Engineer: This site on a DUF6678 family protein from Massilia mixes aromatic rings with charged side chains, largely on loops. How does a minibinder cover the rings while satisfying the polar groups between them?

The target: MDELPSAGAGHNDVIRKKIDLAVSARNLARASNNTRWDALINYFRNQKEWRPSYRTKLVTGDISGWDVEWFYHLPFPFAIVEWFDIGLQQNVRPKGRLLPPTSINHTDEISRVIKEIGFEFEVRGDVLRIWGYLPKSYEDFPPA

The starting binder: QEMSFFEYLIYQIFYGDDDDFDDLSDRKYFNKEETILKTAFLIRKYMKELKKALKDGKGDPEEIKYIRKIIKYLIISLIFKYEIYKKNQ

The predicted pose of the binder on its target:
């Protein structure tokens, strides 16, 4: 298995220029670093049975769909990430056919981990949003 | 009998329509079957990106190498997820 990418993977002068233009045009301030992003990535890569869904907004404006792949398909380099959303619930298949679908709420565990890493974040509804840049954008964030 | 789930995954990887995936890209949560299907959709996405990169005849070798790594890893992930799913049936 080839070496897995770290948060800084793929960073180059072209991407730095794109970030600098967006930062200048929108007056953004960096709120995270690669050490924090790597701690996040490694935590969820090490989970055995379940990993949360996520979506990402880049400082360049693109917003991803929700994804579940935590190895190669993350938004590298993470220096371009404006905000990163984590879906806090896990859908569980019931054993009996007559039983209703259930879900597991991971808010407490995930919030503790995100806080321990030291991210700027908030929880609204079933979404935890991590900000890579300030001021905080509340675009597409569930209502409080 | 109709197409099995495994046959459906293979069909989606090689012959699936991009329109079928739009609804899944908006979903926040996936059950185990949907997670497996999303992995298949990602394989198809990157197979299309690989085909595009190769079609120019002068595609960047490092880009091609990176896309191939992604596809390889997604295939391994798909097989692993499917084996767990099959054992739990």
């Amino acid at each position: 298995m080839d070496e897995l990418p770290s948060a800084g993977a793929g960073h180059n002068d072209v991407i730095r220029k794109k970030i600098d233009l967006a930062v200048s045009a929108r007056n953004l301030a960096r709120a995270s670093n690669n050490t924090r992003w790597d701690a996040l990535i490694n935590y969820f890569r090490n989970q055995k049975e379940w990993r949360p869904s996520y979506r990402t907004k880049l400082v360049t404006g693109d917003i991803s769909g929700w994804d579940v792949e935590w190895f190669y398909h993350l938004p590298f380099p993470f220096a371009i990430v404006e905000w990163f959303d984590i879906g806090l619930q896990q859908n569980v298949r019931p054993k009996g056919r007559l039983l209703p679908p259930t879900s597991i709420n991971h808010t407490d565990e995930i919030s503790r981990v995100i806080k321990e890493i030291g991210f700027e974040f908030e929880v609204r509804g079933d979404v935890l949003r991590i900000w890579g840049y300030l001021p905080k954008s509340y675009e597409d964030f569930p209502p409080a | 009998q109709e197409m099995s789930f495994f046959e459906y995954l293979i069909y989606q990887i090689f012959y699936g329509d991009d329109d079928d995936f739009d609804d899944l890209s908006d979903r926040k949560y996936f059950n185990k079957e949907e997670t497996i299907l999303k992995t298949a959709f990602l394989i198809r996405k990157y197979m299309k990106e690989l085909k595009k990169a190769l079609k120019d005849g002068k595609g960047d070798p490092e880009e091609i190498k990176y896309i191939r790594k992604i596809i390889k890893y997604l295939i391994i992930s798909l097989i692993f997820k499917y084996e767990i799913y099959k054992k739990n049936q």

Analyst: That takes both packing and well-placed polar partners. All the structures here, and every verdict on whether a change helps binding, are computed rather than measured.

Engineer: What about Tyr29→Trp in the binder's loop, with Ile70→Asp in helix 4?

Analyst: The predicted effect is negative. Tyr29 lay against the target's Gly87, Gln89 and Asp126 within a hydrogen-bond network, while Ile70 had no stable partner. Tryptophan lacks tyrosine's hydroxyl, but the variant cannot be placed reliably, so the cause stays open.

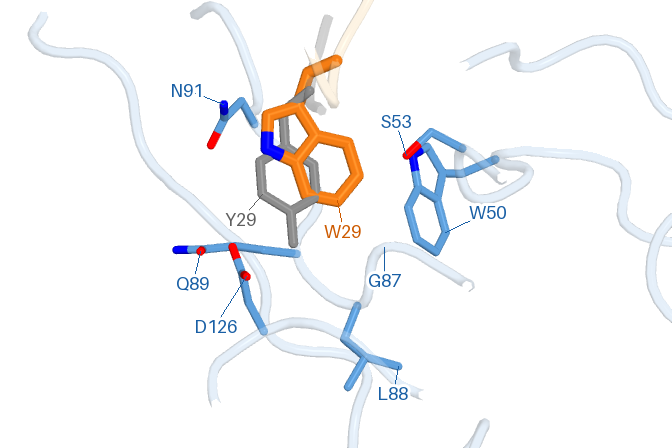
Tyr29→Trp near the target's Gly87, Gln89 and Asp126, with the old side chain gray, the new one orange and target residues blue. The close-ups each come from a single predicted structure, whose polar contacts are dashed; the discussion ignores those that don't recur across predictions.

Engineer: And Lys38→Met, in helix 3?

Analyst: It is predicted to bind better and becomes the template. Lysine touched the target's Asp67 and hydrogen-bonded to the Trp66 backbone; methionine only grazes that loop. Shedding a partly buried charge may help, though the contacts don't explain the gain.

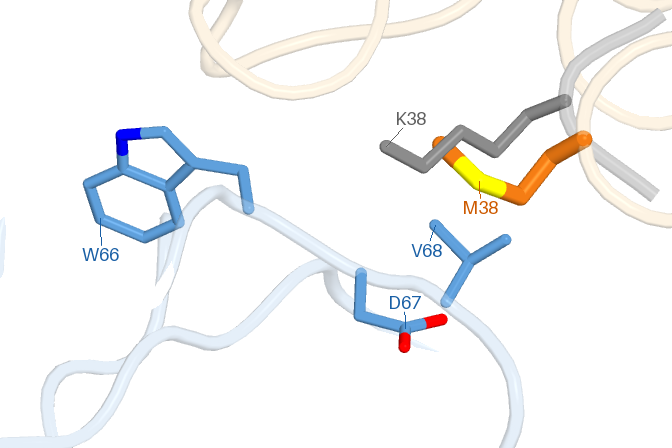
Lys38→Met beside the target's Trp66, Asp67 and Val68.

Engineer: Phe30→Tyr in the loop, with Tyr73→His in helix 4?

Analyst: Predicted binding is about the same, so the template stays. Tyr30 trades packing on the target's Ser53 and Trp66 for a hydrogen bond to the Trp66 backbone. The binder's His73 keeps the contact with target Tyr72 and adds a hydrogen bond.

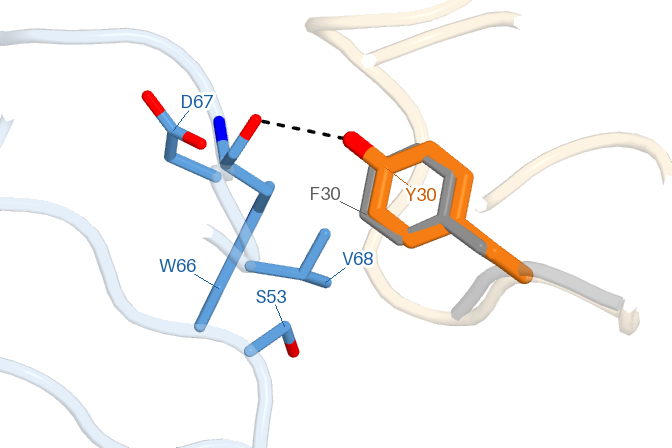
Phe30→Tyr near the target's Ser53, Trp66 and Val68.

Engineer: What does Lys28→Pro do in that loop?

Analyst: It is predicted to weaken binding. Proline keeps the backbone hydrogen bond to the target's Ser53 but loses the salt bridge to Asp126, and neighboring Tyr29 loses hydrogen bonds too. Both charge and loop shape probably matter.

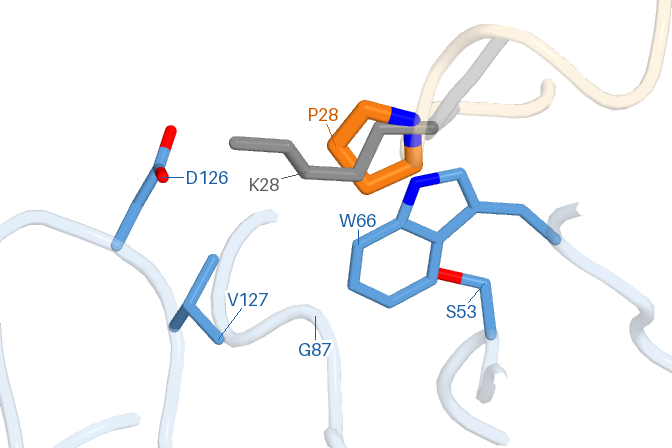
Lys28→Pro near the target's Ser53, Trp66 and Asp126.

Engineer: Suppose it's Lys28→Arg, together with Asn31→Ala?

Analyst: That comes out behind in the prediction. Arginine preserves lysine's contacts, salt bridge included, and position 31 has no lasting partner either way. The binder's Glu33 does lose its salt bridge to target Arg93, but neither change can be singled out.

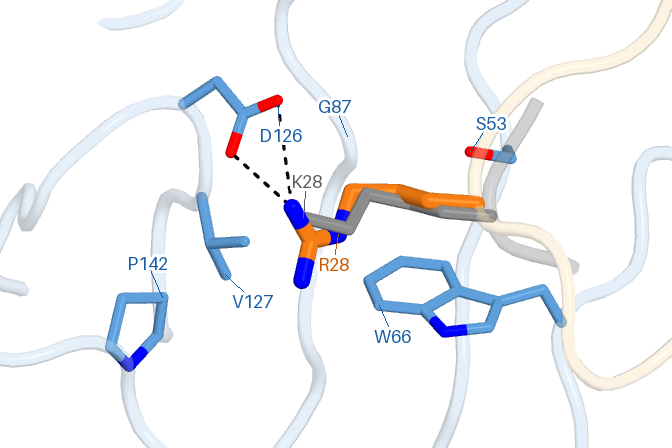
Lys28→Arg near the target's Trp66, Asp126 and Val127.

Engineer: Arg27→Leu in the loop, plus Tyr66→Leu in helix 4?

Analyst: The variant is predicted to bind worse. Arg27 only brushed the target's Trp66, and the binder's Tyr66 only brushed target Tyr72. Those light contacts explain little, and the variant's placement is uncertain.

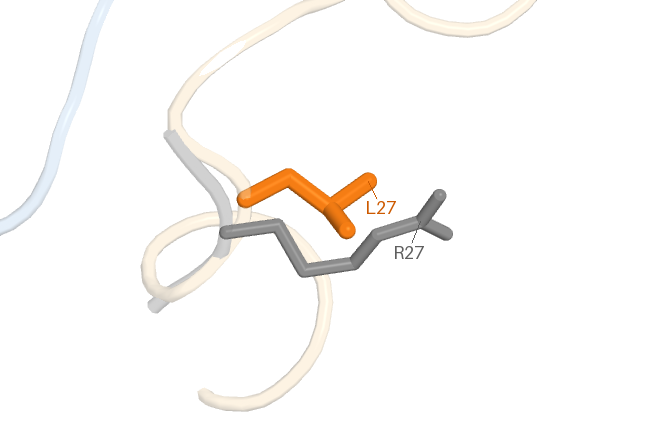
Arg27→Leu, with no target residue near enough to draw.

Engineer: How about Tyr73→His with Ser77→Glu, both in helix 4?

Analyst: The modelled interface improves, and both enter the template. The binder's His73 lies against the target's Phe71 as well as Tyr72, while Glu77 just reaches Phe71, where serine had no steady contact. Binder Tyr66 also settles onto Tyr72, so better coverage of these rings may be the reason.

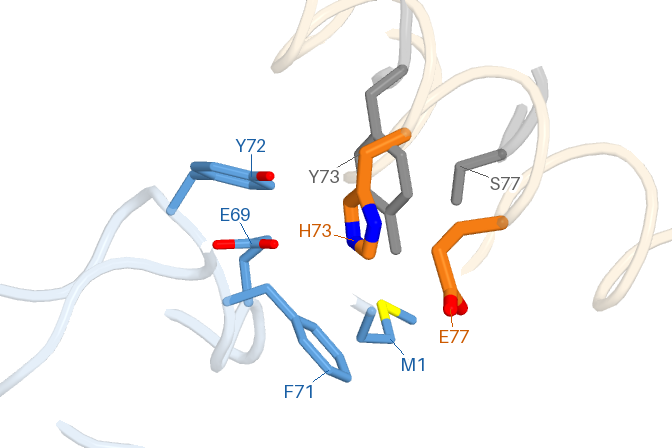
Tyr73→His and Ser77→Glu near the target's Phe71 and Tyr72.

Engineer: And Ile70→Leu, on the same helix?

Analyst: The predicted effect is negative. Both isomers rest on the target's Tyr72, and contacts even appear elsewhere, so the loss is unexplained. Perhaps a side chain branched nearer the backbone fits better.

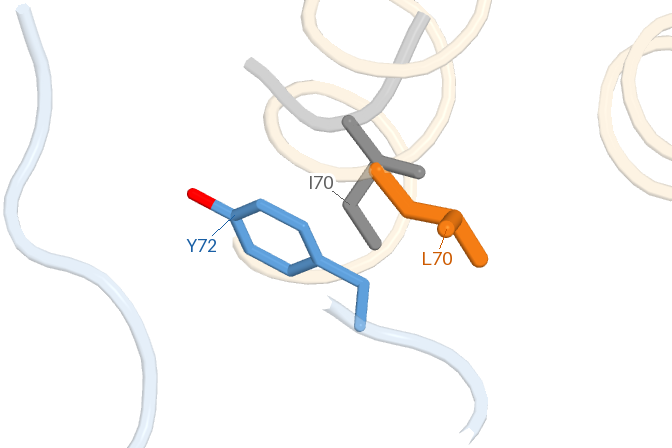
Ile70→Leu beside the target's Tyr72.

Engineer: What about Tyr29→Asp and Phe30→Gln in the loop?

Analyst: Predicted binding is far worse, with no dependable pose. Out go Tyr29's contacts around the target's Gln89 and Asp126, and Phe30's packing on Trp66 and Val68. Smaller polar groups probably cannot replace the rings, and Asp29 could repel Asp126.

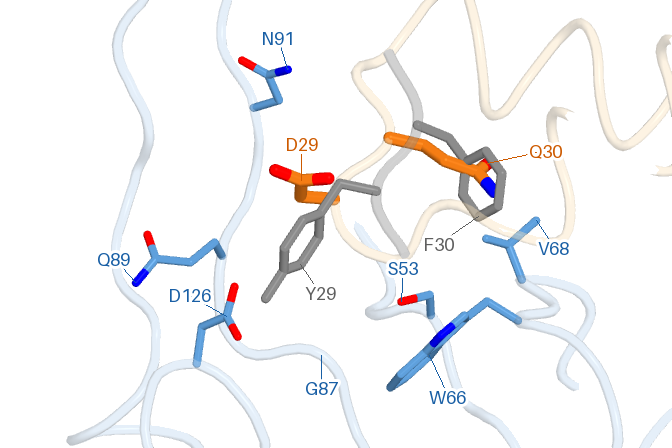
Tyr29→Asp and Phe30→Gln near the target's Trp66, Val68, Gln89 and Asp126.

Engineer: Lys28→Trp, with Leu42→His in helix 3?

Analyst: The modelled interface deteriorates sharply. Tryptophan touches more of the target, reaching Pro143, but cannot form the Asp126 salt bridge. His42 adds hydrogen bonds to the target's Asp67 and His73. The lost charge pair is a plausible cause, though it isn't isolated.

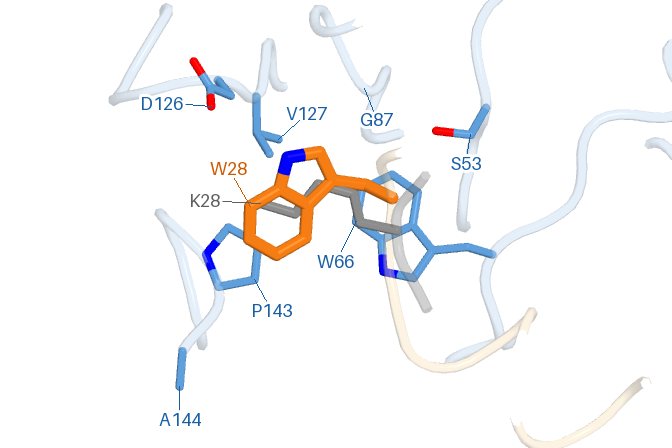
Lys28→Trp near the target's Trp66, Asp126 and Pro143.

Engineer: In helix 4, Tyr66→Arg and Leu74→Thr?

Analyst: They come out far behind in the prediction. The binder's Tyr66 packed against target Tyr72, and Leu74 against target Glu69. Neither replacement holds a contact, which suggests this face needs its nonpolar bulk.

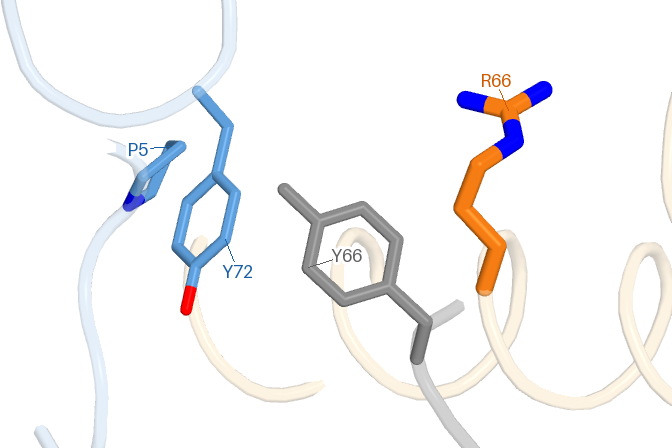
Tyr66→Arg near the target's Pro5 and Tyr72.

Engineer: What happens with Leu42→Tyr and Ile70→Val?

Analyst: The pair is predicted to strengthen binding and is carried forward. Tyr42 keeps leucine's packing on the target's Glu69 and His73 and adds a hydrogen bond to Asp67, a job suited to a ring with a hydroxyl. Val70, branched like isoleucine, stays on target Tyr72. The binder's loop also gains contact with target Asn91, and the credit cannot be divided.

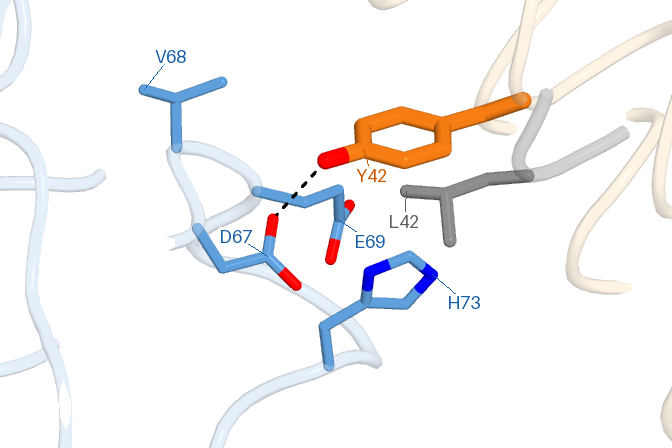
Leu42→Tyr among the target's Asp67, Glu69 and His73.

Engineer: And the binder's His73→Tyr, with Glu77→Thr?

Analyst: The predicted effect is strongly negative. Tyrosine still covers the target's Phe71 and Tyr72, but threonine loses the Phe71 contact and the salt bridge that Glu77 makes with target Arg51 in this template. That points toward the glutamate, without isolating it.

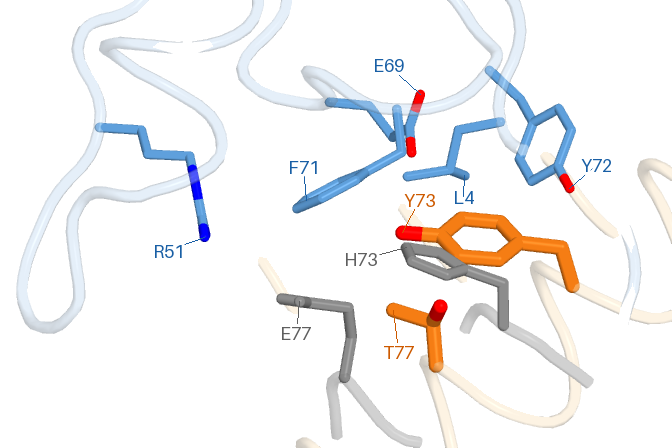
His73→Tyr and Glu77→Thr near the target's Arg51, Phe71 and Tyr72.

Engineer: Asp20→Glu and Asp26→Lys, in helix 2?

Analyst: This variant comes out ahead in the prediction and is the new template. Asp26 skimmed the target's Gly65 and Trp66, and neither new residue has a steady partner. The contacts offer no explanation, though less negative charge near an acidic target loop might help.

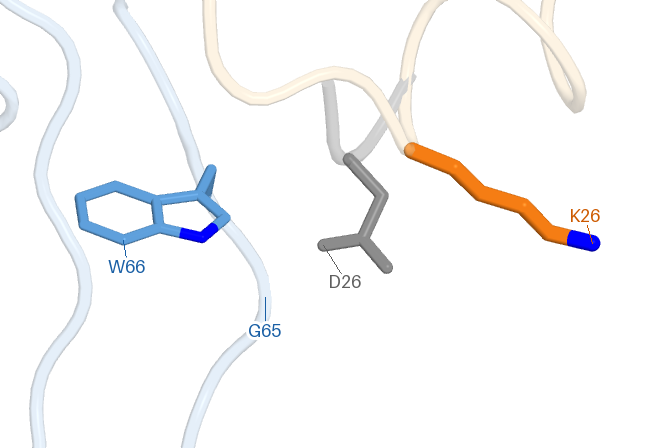
Asp26→Lys near the target's Gly65 and Trp66.

Engineer: What about Thr39→Tyr, in helix 3?

Analyst: It is predicted to bind worse. Tyrosine reaches the target's Glu69, which threonine did not, but the binder's Phe30 loses its backbone hydrogen bond to target Asn91, and Ile84 leaves target Lys48. The added bulk may shift the binder.

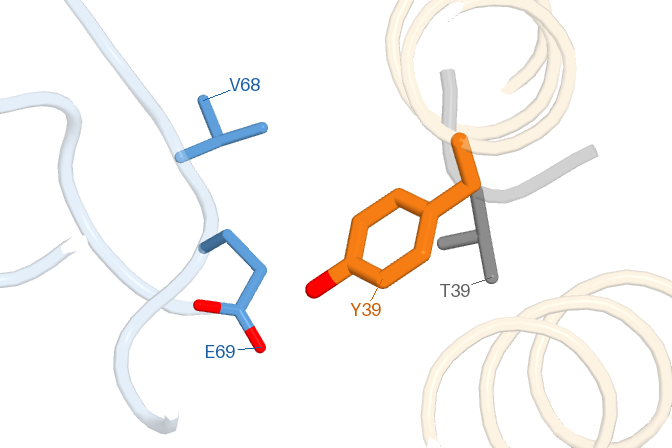
Thr39→Tyr beside the target's Val68 and Glu69.

Engineer: Tyr42→Thr and Tyr46→Glu, along that helix?

Analyst: They are predicted to weaken binding greatly. Thr42 touches the target's His73 but no longer Asp67 or Glu69. Glu46 keeps a hydrogen bond to that histidine but loses the packing. Polar contact alone seems a poor substitute for the rings.

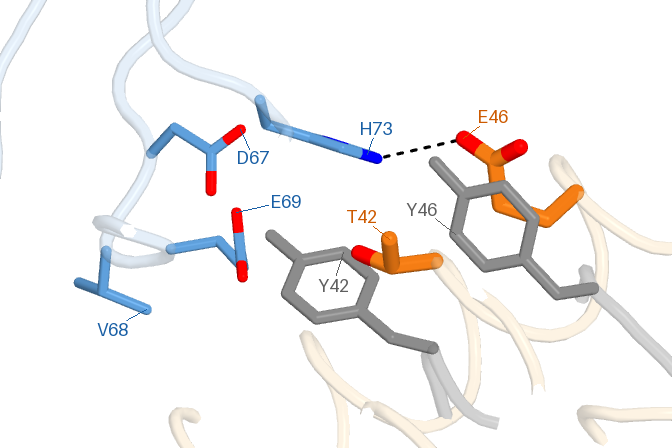
Tyr42→Thr and Tyr46→Glu near the target's Asp67, Glu69 and His73.

Engineer: Ser25→Gln in helix 2, combined with Lys28→Pro?

Analyst: The variant falls far behind in the prediction. Gln25 engages the target's Gly65 and Trp66 more than serine did, but proline again removes the Asp126 salt bridge, and the binder's Tyr29 loses hydrogen bonds. That resembles proline's effect alone, though glutamine may contribute.

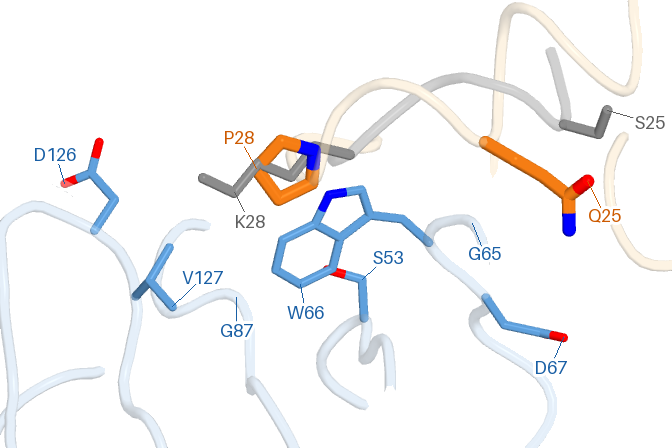
Lys28→Pro and Ser25→Gln near the target's Gly65, Trp66 and Asp126.

Engineer: And Ser25→Gln with Asn88→Gln, in helix 4?

Analyst: The modelled interface deteriorates badly. Before and after, position 25 only grazes the target around Trp66, and position 88 its Glu49. The binder's Phe30 loses its bond to target Asn91, and Lys69 leaves target Tyr72. The cause is unclear, though both variants containing Gln25 fare poorly.

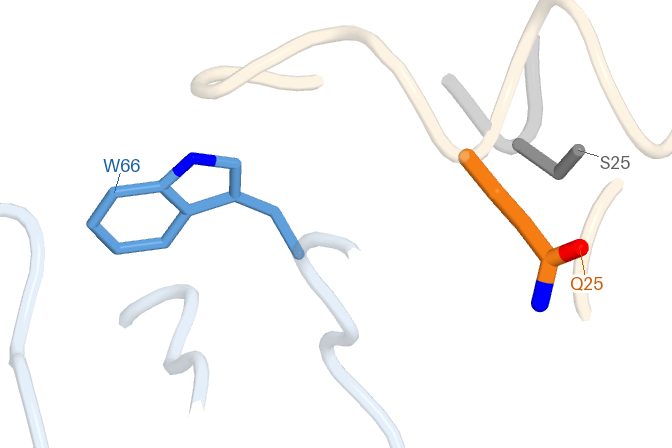
Ser25→Gln beside the target's Trp66.

Engineer: Which design is best overall?

Analyst: The template carrying Asp20→Glu, Asp26→Lys, Lys38→Met, Leu42→Tyr, Ile70→Val, Tyr73→His and Ser77→Glu. It is predicted to bind far better than the start, with a confidently modelled interface.

Its sequence: QEMSFFEYLIYQIFYGDDDEFDDLSKRKYFNKEETILMTAFYIRKYMKELKKALKDGKGDPEEIKYIRKVIKHLIIELIFKYEIYKKNQ

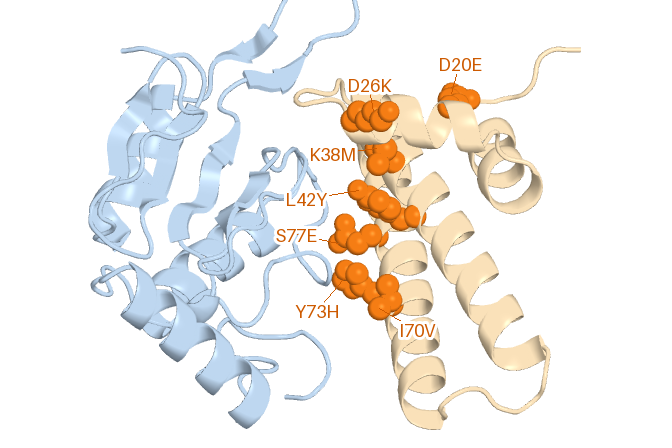
The final complex, with the target pale blue, the binder pale orange and side chains that differ from the start as orange spheres.

Engineer: So what does this target want from a binder?

Analyst: In the binder's loop, the predictions favor Lys28 pairing with target Asp126, Tyr29 hydrogen-bonding beside it, and an aromatic ring at 30 over target Val68. In helix 3, they favor methionine over lysine at 38, and tyrosines at 42 and 46 that both pack and hydrogen-bond around the target's Asp67 and His73. In helix 4, they favor Tyr66, valine or isoleucine at 70, and His73 around the target's Phe71 and Tyr72, with Glu77 facing target Arg51.

They disfavor proline at 28, tyrosine at 39, leucine at 70 and, less certainly, glutamine at 25. Variants that give up the salt bridges or swap the main rings for polar side chains fare poorly, even when they gain contacts elsewhere.